# Designing a minibinder for a bacterial AsnC family regulator

The site on this AsnC family transcriptional regulator from Pseudomonadota posed a problem of mixed chemistry. Greasy methionine, valine and isoleucine side chains lay among lysine, arginine and glutamate, so a binder covering the nonpolar surface also had to contend with charged groups that are costly to remove from water.

Target sequence: MDKFDQRILALLRKNARLSVTAIAREVNLSRSAVSDRIRQLETSGVITGYHAQVASPQKPVKAFLELFYGESRCEEFAEQMRAFPEIKRCSGISGETDMLVYIEADSMERLIEIRAAIEQYPKMQRVKTHMVMKEWAF

Starting minibinder, 66 residues: GYILSKEELEDLFDWFLEAYRNSPKVRERLIKFLKDSGIEDIEGFLKTAKENPQEFADKMLEFLNQ

Predicted complex (target, then binder):
Amino acid sequence: MDKFDQRILALLRKNARLSVTAIAREVNLSRSAVSDRIRQLETSGVITGYHAQVASPQKPVKAFLELFYGESRCEEFAEQMRAFPEIKRCSGISGETDMLVYIEADSMERLIEIRAAIEQYPKMQRVKTHMVMKEWAF
Amino acid sequence: GYILSKEELEDLFDWFLEAYRNSPKVRERLIKFLKDSGIEDIEGFLKTAKENPQEFADKMLEFLNQ
């Protein structure tokens, strides 16, 4: 991956709706060269996908859950988490916490329901909730 | 920990108040938690939340982690 590819990726990270023409002008390449490079980045798996950020009709309640279950069973718990569309990310992490779960729920009631359901999973030892009060984007 | 701004404390209050009003299940659990914590005047506790919002926030975060 060369300097042109890195610059194309940086532009797409900032605004994935930039036209090939706009990118080509910015990185000083032909449109066909940029198009070919983007396709190569997609087919090679360097670009893994494109996603829209969509506002919720209501302000979501955001939280991280720390899960403690004491066994190396992250894959099985991650699969169970798919039952909740509000769970946006699950991470197996190092240290005493076994999994970190990120939730965006439409209400505090729904967050409490999800937490309670996870706490009742077999072999779950503890669930610790951290409310997200403020976020900084970079 | 993180010190909440006035606006963040109001958001937290609104989230819990809405859950308290709209969910009998959450309401029952919250009432039991507060009574077990020595707070039997629930209406009085909710009334003071605007006057002492950090204390309210601390108690609600404790409720979430029981």

All structures and binding outcomes described here were computed, not measured.

In the starting model, the binder's Tyr2, Leu4 and Glu8 gathered around target Met133. Along binder helix 1, Trp15 lay against target Val61, Met108 and Met131, while Phe16 and Ala19 also met target Met108. Binder Ser23 and Val26 touched target Glu109. From binder helix 4, Leu61, Leu64 and Asn65 reached the target strand carrying Thr129 and Met131.

Every replacement was made in the binder, and each trial was compared with the parent sequence, meaning the best design at that point.

## The end of helix 4 and the interface margins

In trial 1, introducing Glu8Asp, Asp11Met and Asn65Asp increased the binder's predicted affinity. Binder Asn65 had rested on target Thr129 and hydrogen bonded to its backbone. Aspartate kept those interactions and added a salt bridge to target Arg115, contact with target Lys128 and a hydrogen bond to the Thr129 side chain.

On helix 1, position 8 stayed against target Met133. Position 11 traded a salt bridge with target Lys59 for contact with that methionine, which binder Leu12 now touched too. Placing a carboxylate beside basic residues was a plausible source of the gain, although the trial did not separate the replacements. All three were carried forward.

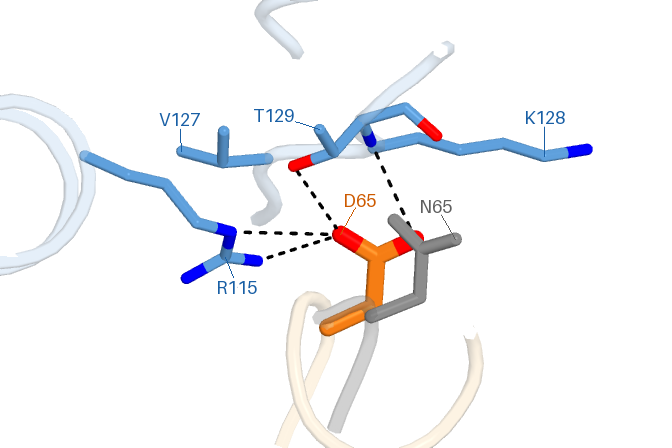
Asn65Asp is shown with the old side chain in gray, the new one in orange, and target Arg115, Val127, Lys128 and Thr129 in blue. Throughout, dashed lines are the polar contacts of just the one model drawn; the discussion ignores those that don't recur across predictions.

For trial 2, the calculations indicated that Glu18Ala favored complex formation. This helix 1 position only grazed target Glu109 before and after, so direct contacts did not explain the gain. Alanine may have eased repulsion between nearby acids or stabilized the helix. It joined the parent sequence.

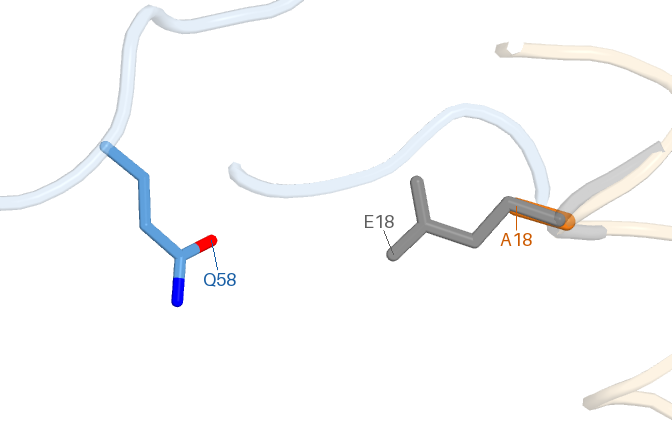
Glu18Ala is shown with target Gln58.

Following Leu17Thr and Ile42Val in trial 3, the complex showed improved predicted binding. Neither position 17 in helix 1 nor position 42 in helix 3 made lasting contact with the target in either design. Any benefit was presumably indirect, perhaps through the binder's own packing. Both replacements were kept.

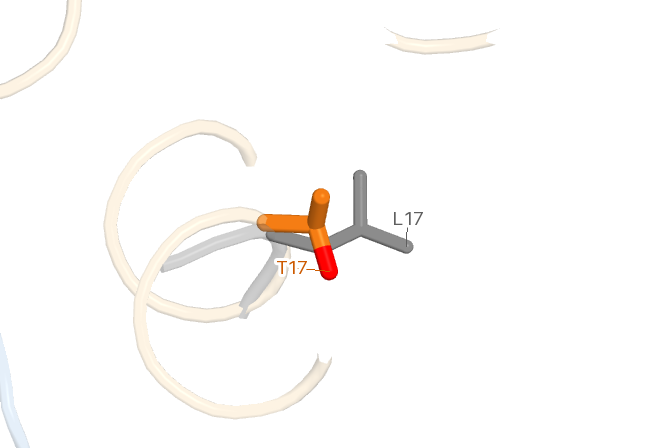
Leu17Thr is shown, with no target residue near enough to draw.

In trial 4, introducing Lys59Leu and Leu64Ile into helix 4 raised the modelled affinity. Binder position 59 had no steady partner on the target either way. Like the leucine before it, Ile64 sat against target Met108, Ile112 and Thr129 and made a backbone hydrogen bond to target Arg115, but it gave up target Met131.

Next door, binder Asp65 gained packing against target Arg115 and a salt bridge to target Lys128. Isoleucine branches closer to the backbone than leucine and may have seated the helix end differently, though Leu59 could also have contributed. Both entered the parent sequence.

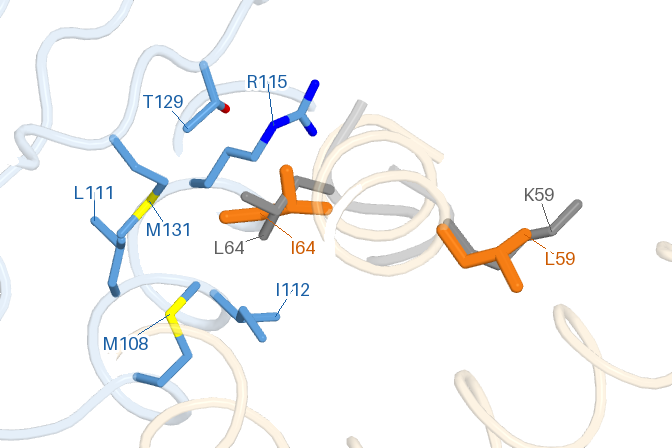
Leu64Ile and Lys59Leu are shown with target Met108, Leu111, Ile112, Arg115, Thr129 and Met131.

## The target's basic patch and Met133 loop

In trial 5, the calculations indicated that Asp8Asn with Asp65Arg strongly disfavored complex formation. Binder Asn8 stayed on target Met133 and added a hydrogen bond to its backbone. Arg65, however, lost the aspartate's salt bridges and hydrogen bonds and only brushed target Arg115, Val127, Lys128 and Thr129. A positive charge facing a basic patch was the likely problem. New hydrogen bonds elsewhere, including one from binder Asn22 to target Glu109, did not compensate, and the pair was dropped.

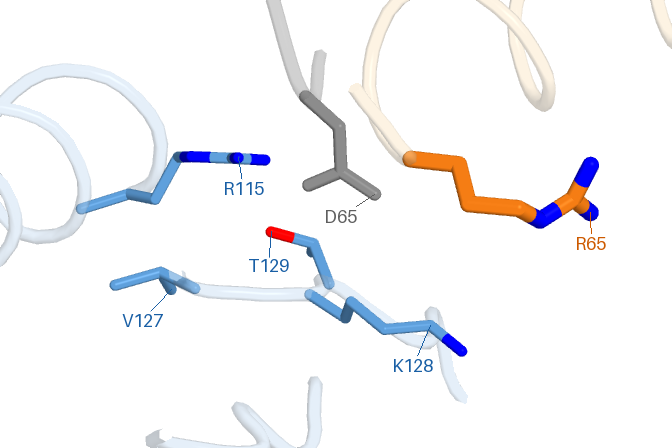
Asp65Arg is shown with target Arg115, Val127, Lys128 and Thr129.

Following Leu4Pro and Ile64Leu in trial 6, predicted binding was impaired. Proline preserved the binder loop's contact with target Met133, and Leu64 regained target Met131. Binder Tyr2 and Met11 also picked up contacts, but binder Trp15 left target Met133, and Asp65 no longer packed against target Arg115. This agreed with trial 4 in suggesting that isoleucine positioned its neighbor better, although proline's backbone restriction could also have hurt. The parent sequence was retained.

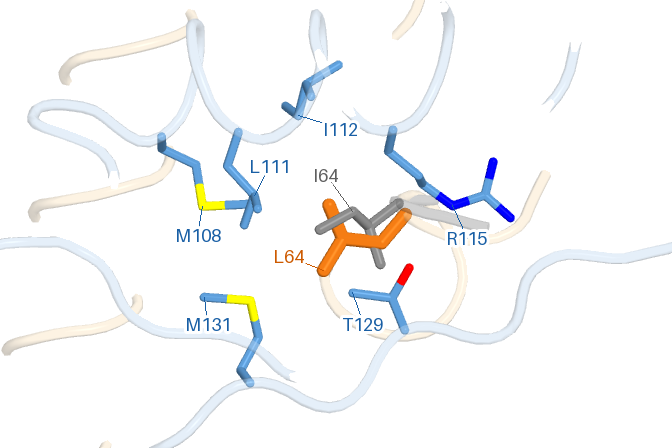
Ile64Leu is shown with target Met108, Leu111, Ile112, Arg115, Thr129 and Met131.

In trial 7, introducing Tyr2Phe, Ile3Ser and Asp65Gln sharply decreased predicted affinity. In the binder's opening loop, Phe2 still lay on target Met133 and Lys134, and position 3 still had no regular partner. Neutral, longer Gln65 barely reached target Arg115 and Thr129. Losing the aspartate's polar network probably outweighed a new salt bridge between binder Asp8 and target Lys134. None of these replacements was kept.

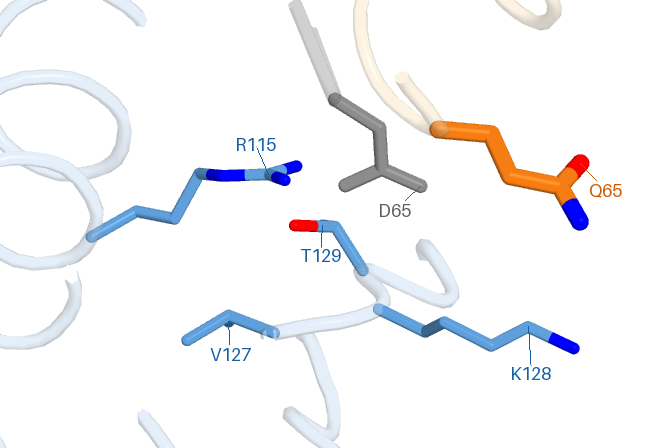
Asp65Gln is shown with target Arg115, Val127, Lys128 and Thr129.

## Along the target helix from Met108 to Arg115

For trial 8, the calculations indicated that Phe16Gln strongly disfavored complex formation. The helix 1 phenylalanine had rested on target Met108, whereas glutamine hardly touched it. Methionine's polarizable sulfur pairs well with an aromatic ring, and a polar amide was probably a poor substitute. The effects extended to helix 4, where Ile64 shifted from target Ile112 to target Met131 and Asp65 lost its salt bridge to target Lys128. Phe16 stayed.

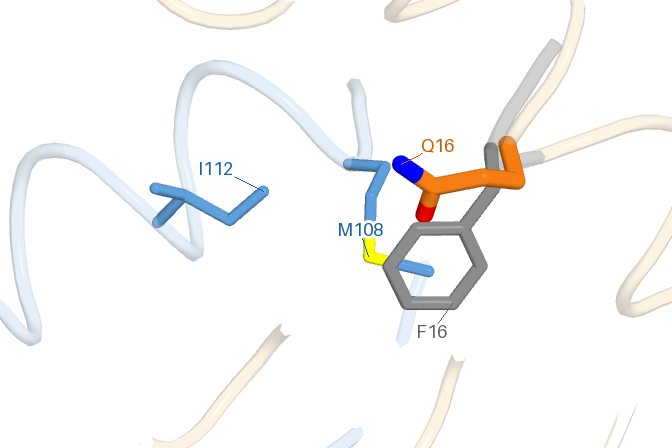
Phe16Gln is shown with target Met108 and Ile112.

Following Val26Ile, Ile64Leu and Asp65Asn in trial 9, modelled binding was greatly impaired. Ile26 in helix 2 kept valine's contacts with target Glu109 and Ile112, and Leu64 again added target Met131. Asn65 held on to target Thr129 and its backbone, but lost the salt bridges and the hydrogen bond to the threonine side chain. Because asparagine is nearly the same size as aspartate, this suggested that charge mattered, though the accompanying replacements may have shared the blame. The variant was discarded.

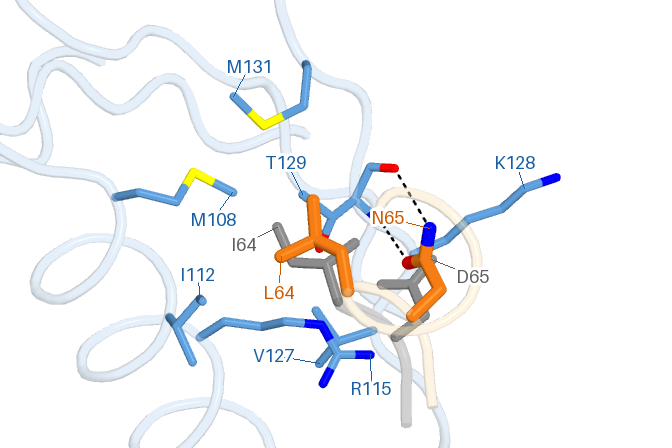
Ile64Leu and Asp65Asn are shown with target Met108, Ile112, Arg115, Val127, Lys128, Thr129 and Met131.

In trial 10, introducing Asp65Glu alone greatly decreased computed affinity. Glutamate retained the negative charge, yet only skimmed target Arg115 and Thr129, with none of the aspartate's salt bridges or hydrogen bonds. Charge was therefore not sufficient. The extra methylene apparently moved the carboxylate out of the spot where it could engage target Arg115, Lys128 and Thr129 together. The parent sequence kept Asp65.

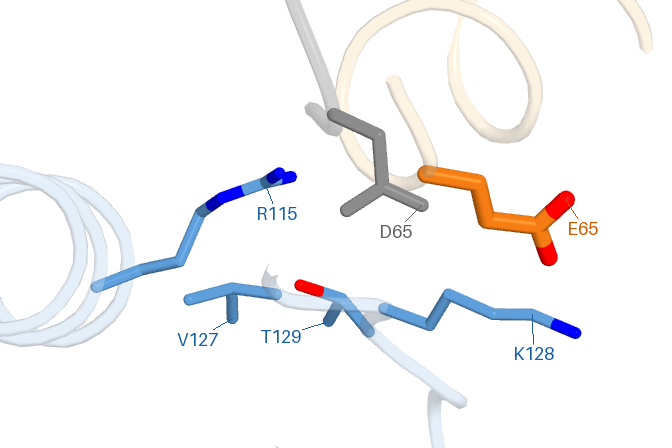
Asp65Glu is shown with target Arg115, Val127, Lys128 and Thr129.

In trial 11, Asp8Asn with Ser23His was calculated to disfavor complex formation strongly. Binder Asn8 again hydrogen bonded to the backbone of target Met133, and His23, in the loop after helix 1, still touched target Glu109. Elsewhere, binder Trp15, Val26 and Asp65 lost their packing against target Met133, Glu109 and Arg115, respectively. The bulkier histidine may have nudged the binder out of place, or the missing charge at position 8 may have mattered. Neither replacement was adopted.

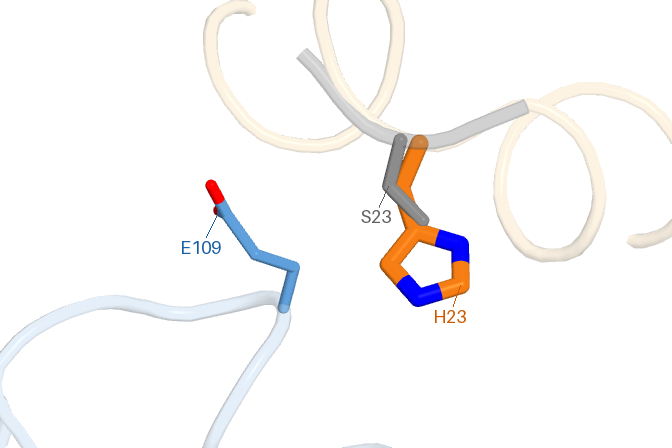
Ser23His is shown with target Glu109.

## The methionine surface and its flanks

Following Asp8Phe in trial 12, predicted binding was much weaker. The ring reached target Met131 as well as Met133, but binder Leu12 and Trp15 came off target Met133, and Ile64 moved from target Ile112 to target Met131. Phenylalanine seemed to compete for a surface that its neighbors already covered, so a local gain in contact came at a wider cost. Asp8 was retained.

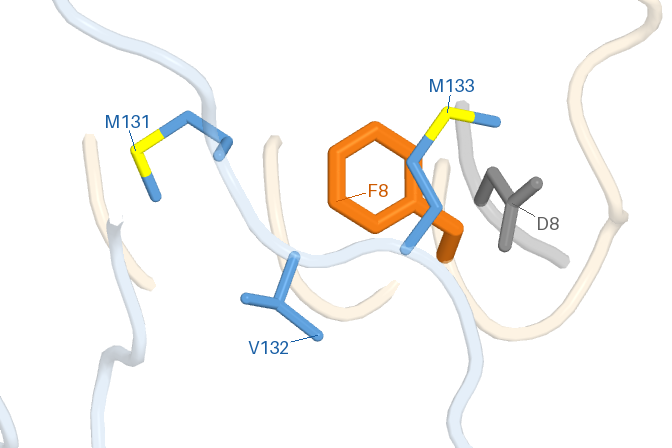
Asp8Phe is shown with target Met131, Val132 and Met133.

In trial 13, introducing Asp8Trp, Phe16Asp and Asp65Trp severely reduced expected affinity. The binder could not be placed reliably, so its new contacts were unknown. Judging from the parent sequence's pose, the replacements put a charge against target Met108 and large rings where short acids had met the target's Met133 and basic patch. Any of these could have been damaging, and all were dropped.

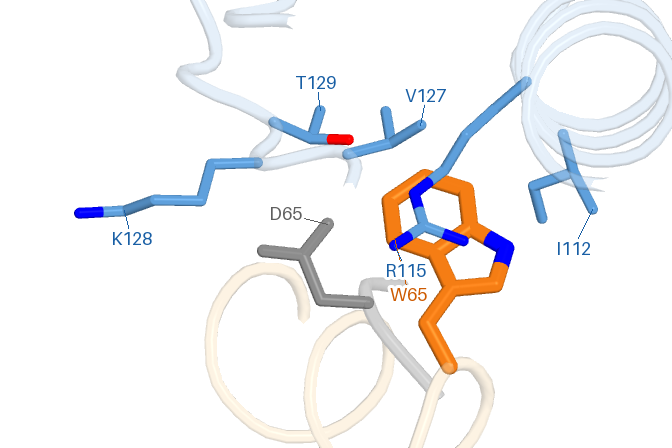
Asp65Trp is shown with target Ile112, Arg115, Val127, Lys128 and Thr129.

For trial 14, the calculations indicated that Tyr2Leu, Ile64Asp and Asp65Ser strongly disfavored complex formation. Again, no trustworthy arrangement emerged. In the earlier pose, Asp64 would have faced nonpolar target Met108 and Ile112, Ser65 could not have formed salt bridges, and Leu2 would have removed the ring beside target Met133 and Lys134. These explanations remained conjecture, and the parent sequence stood.

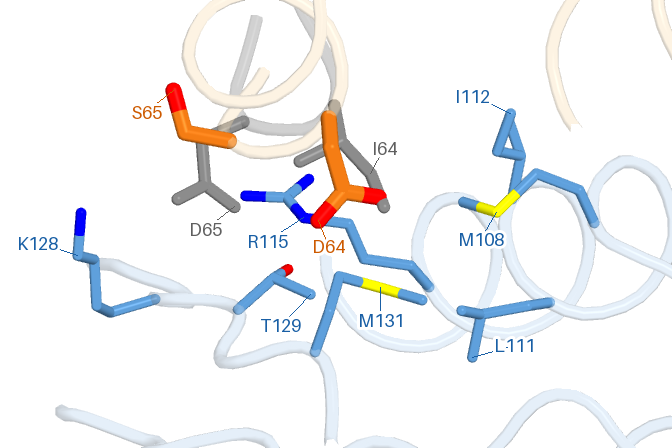
Ile64Asp and Asp65Ser are shown with the variant laid onto the earlier design's pose, beside target Met108, Leu111, Ile112, Arg115, Lys128, Thr129 and Met131.

Following Tyr2Phe and Trp15Tyr in trial 15, the complex showed far poorer predicted binding. Binder Tyr15 kept target Val61, Met108 and Met131 and added a hydrogen bond to the backbone of target Pro60. However, both replaced positions lost target Met133, leaving Phe2 on target Lys134 alone. Since Phe2 had held that methionine in trial 7, the smaller ring at position 15 was the likelier cause, though it was not tested alone. Neither replacement was carried forward.

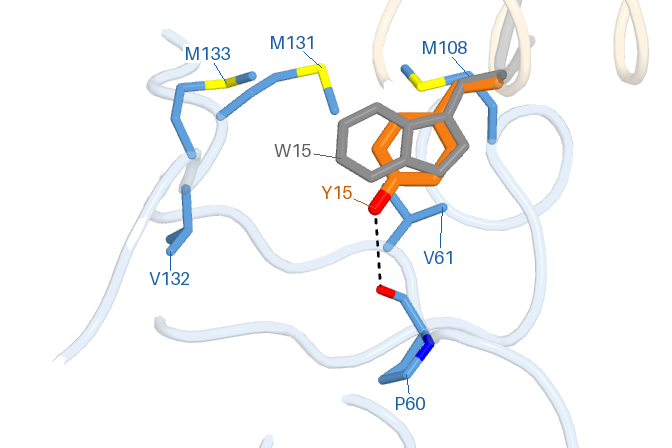
Trp15Tyr is shown with target Pro60, Val61, Met108, Met131, Val132 and Met133.

In trial 16, introducing Asp8Gln decreased predicted affinity. Both side chains lay against target Met133, so the contacts offered no explanation. A short acid may have suited the nearby target Lys134, or the start of binder helix 1, where negative charge tends to be stabilizing. The parent sequence was unchanged.

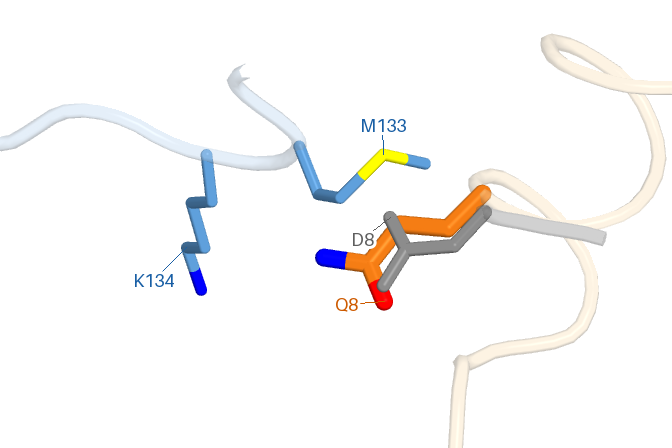
Asp8Gln is shown with target Met133 and Lys134.

## The interface as a whole

The best design was the one from trial 4, carrying Glu8Asp, Asp11Met, Leu17Thr, Glu18Ala, Ile42Val, Lys59Leu, Leu64Ile and Asn65Asp. It was predicted to be far better than the starting binder, and its interface was modelled with confidence.

Final sequence: GYILSKEDLEMLFDWFTAAYRNSPKVRERLIKFLKDSGIEDVEGFLKTAKENPQEFADLMLEFIDQ

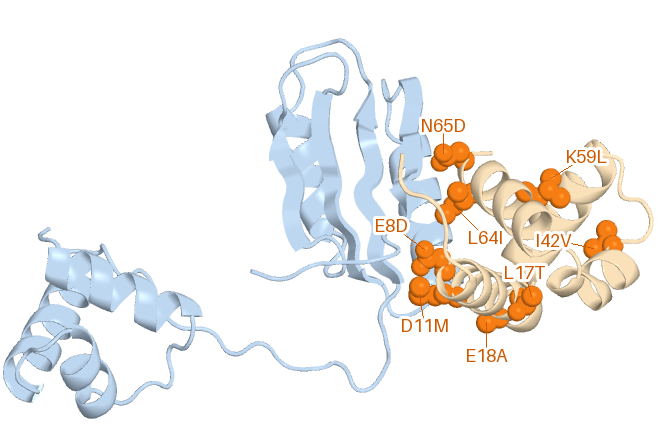
The final complex is shown with the target in pale blue, the binder in pale orange, and side chains that differ from the start as orange spheres.

The predictions favored a nonpolar center with a precisely placed acid beside it. On the binder, that meant a broad aromatic Trp15 spanning target Val61, Met108, Met131 and Met133, Phe16 against target Met108, and a branched hydrophobe at position 64, probably isoleucine, against target Met108 and Ile112. Binder position 65 called for aspartate, whose charge and length appeared to fit target Arg115, Lys128 and Thr129. Around target Met133, aspartate was preferred at binder position 8, alongside Tyr2, Leu4 and Leu12. Binder Ala19, Ser23, Val26 and Leu61 completed the interface.

The predictions argued against a longer acid at binder position 65, a polar side chain at 16, and a larger, uncharged one at 8. With less certainty, because the replacements came in groups, they also argued against a neutral or positive residue at 65, a charge at 64, a smaller ring at 15 and extra bulk at 23.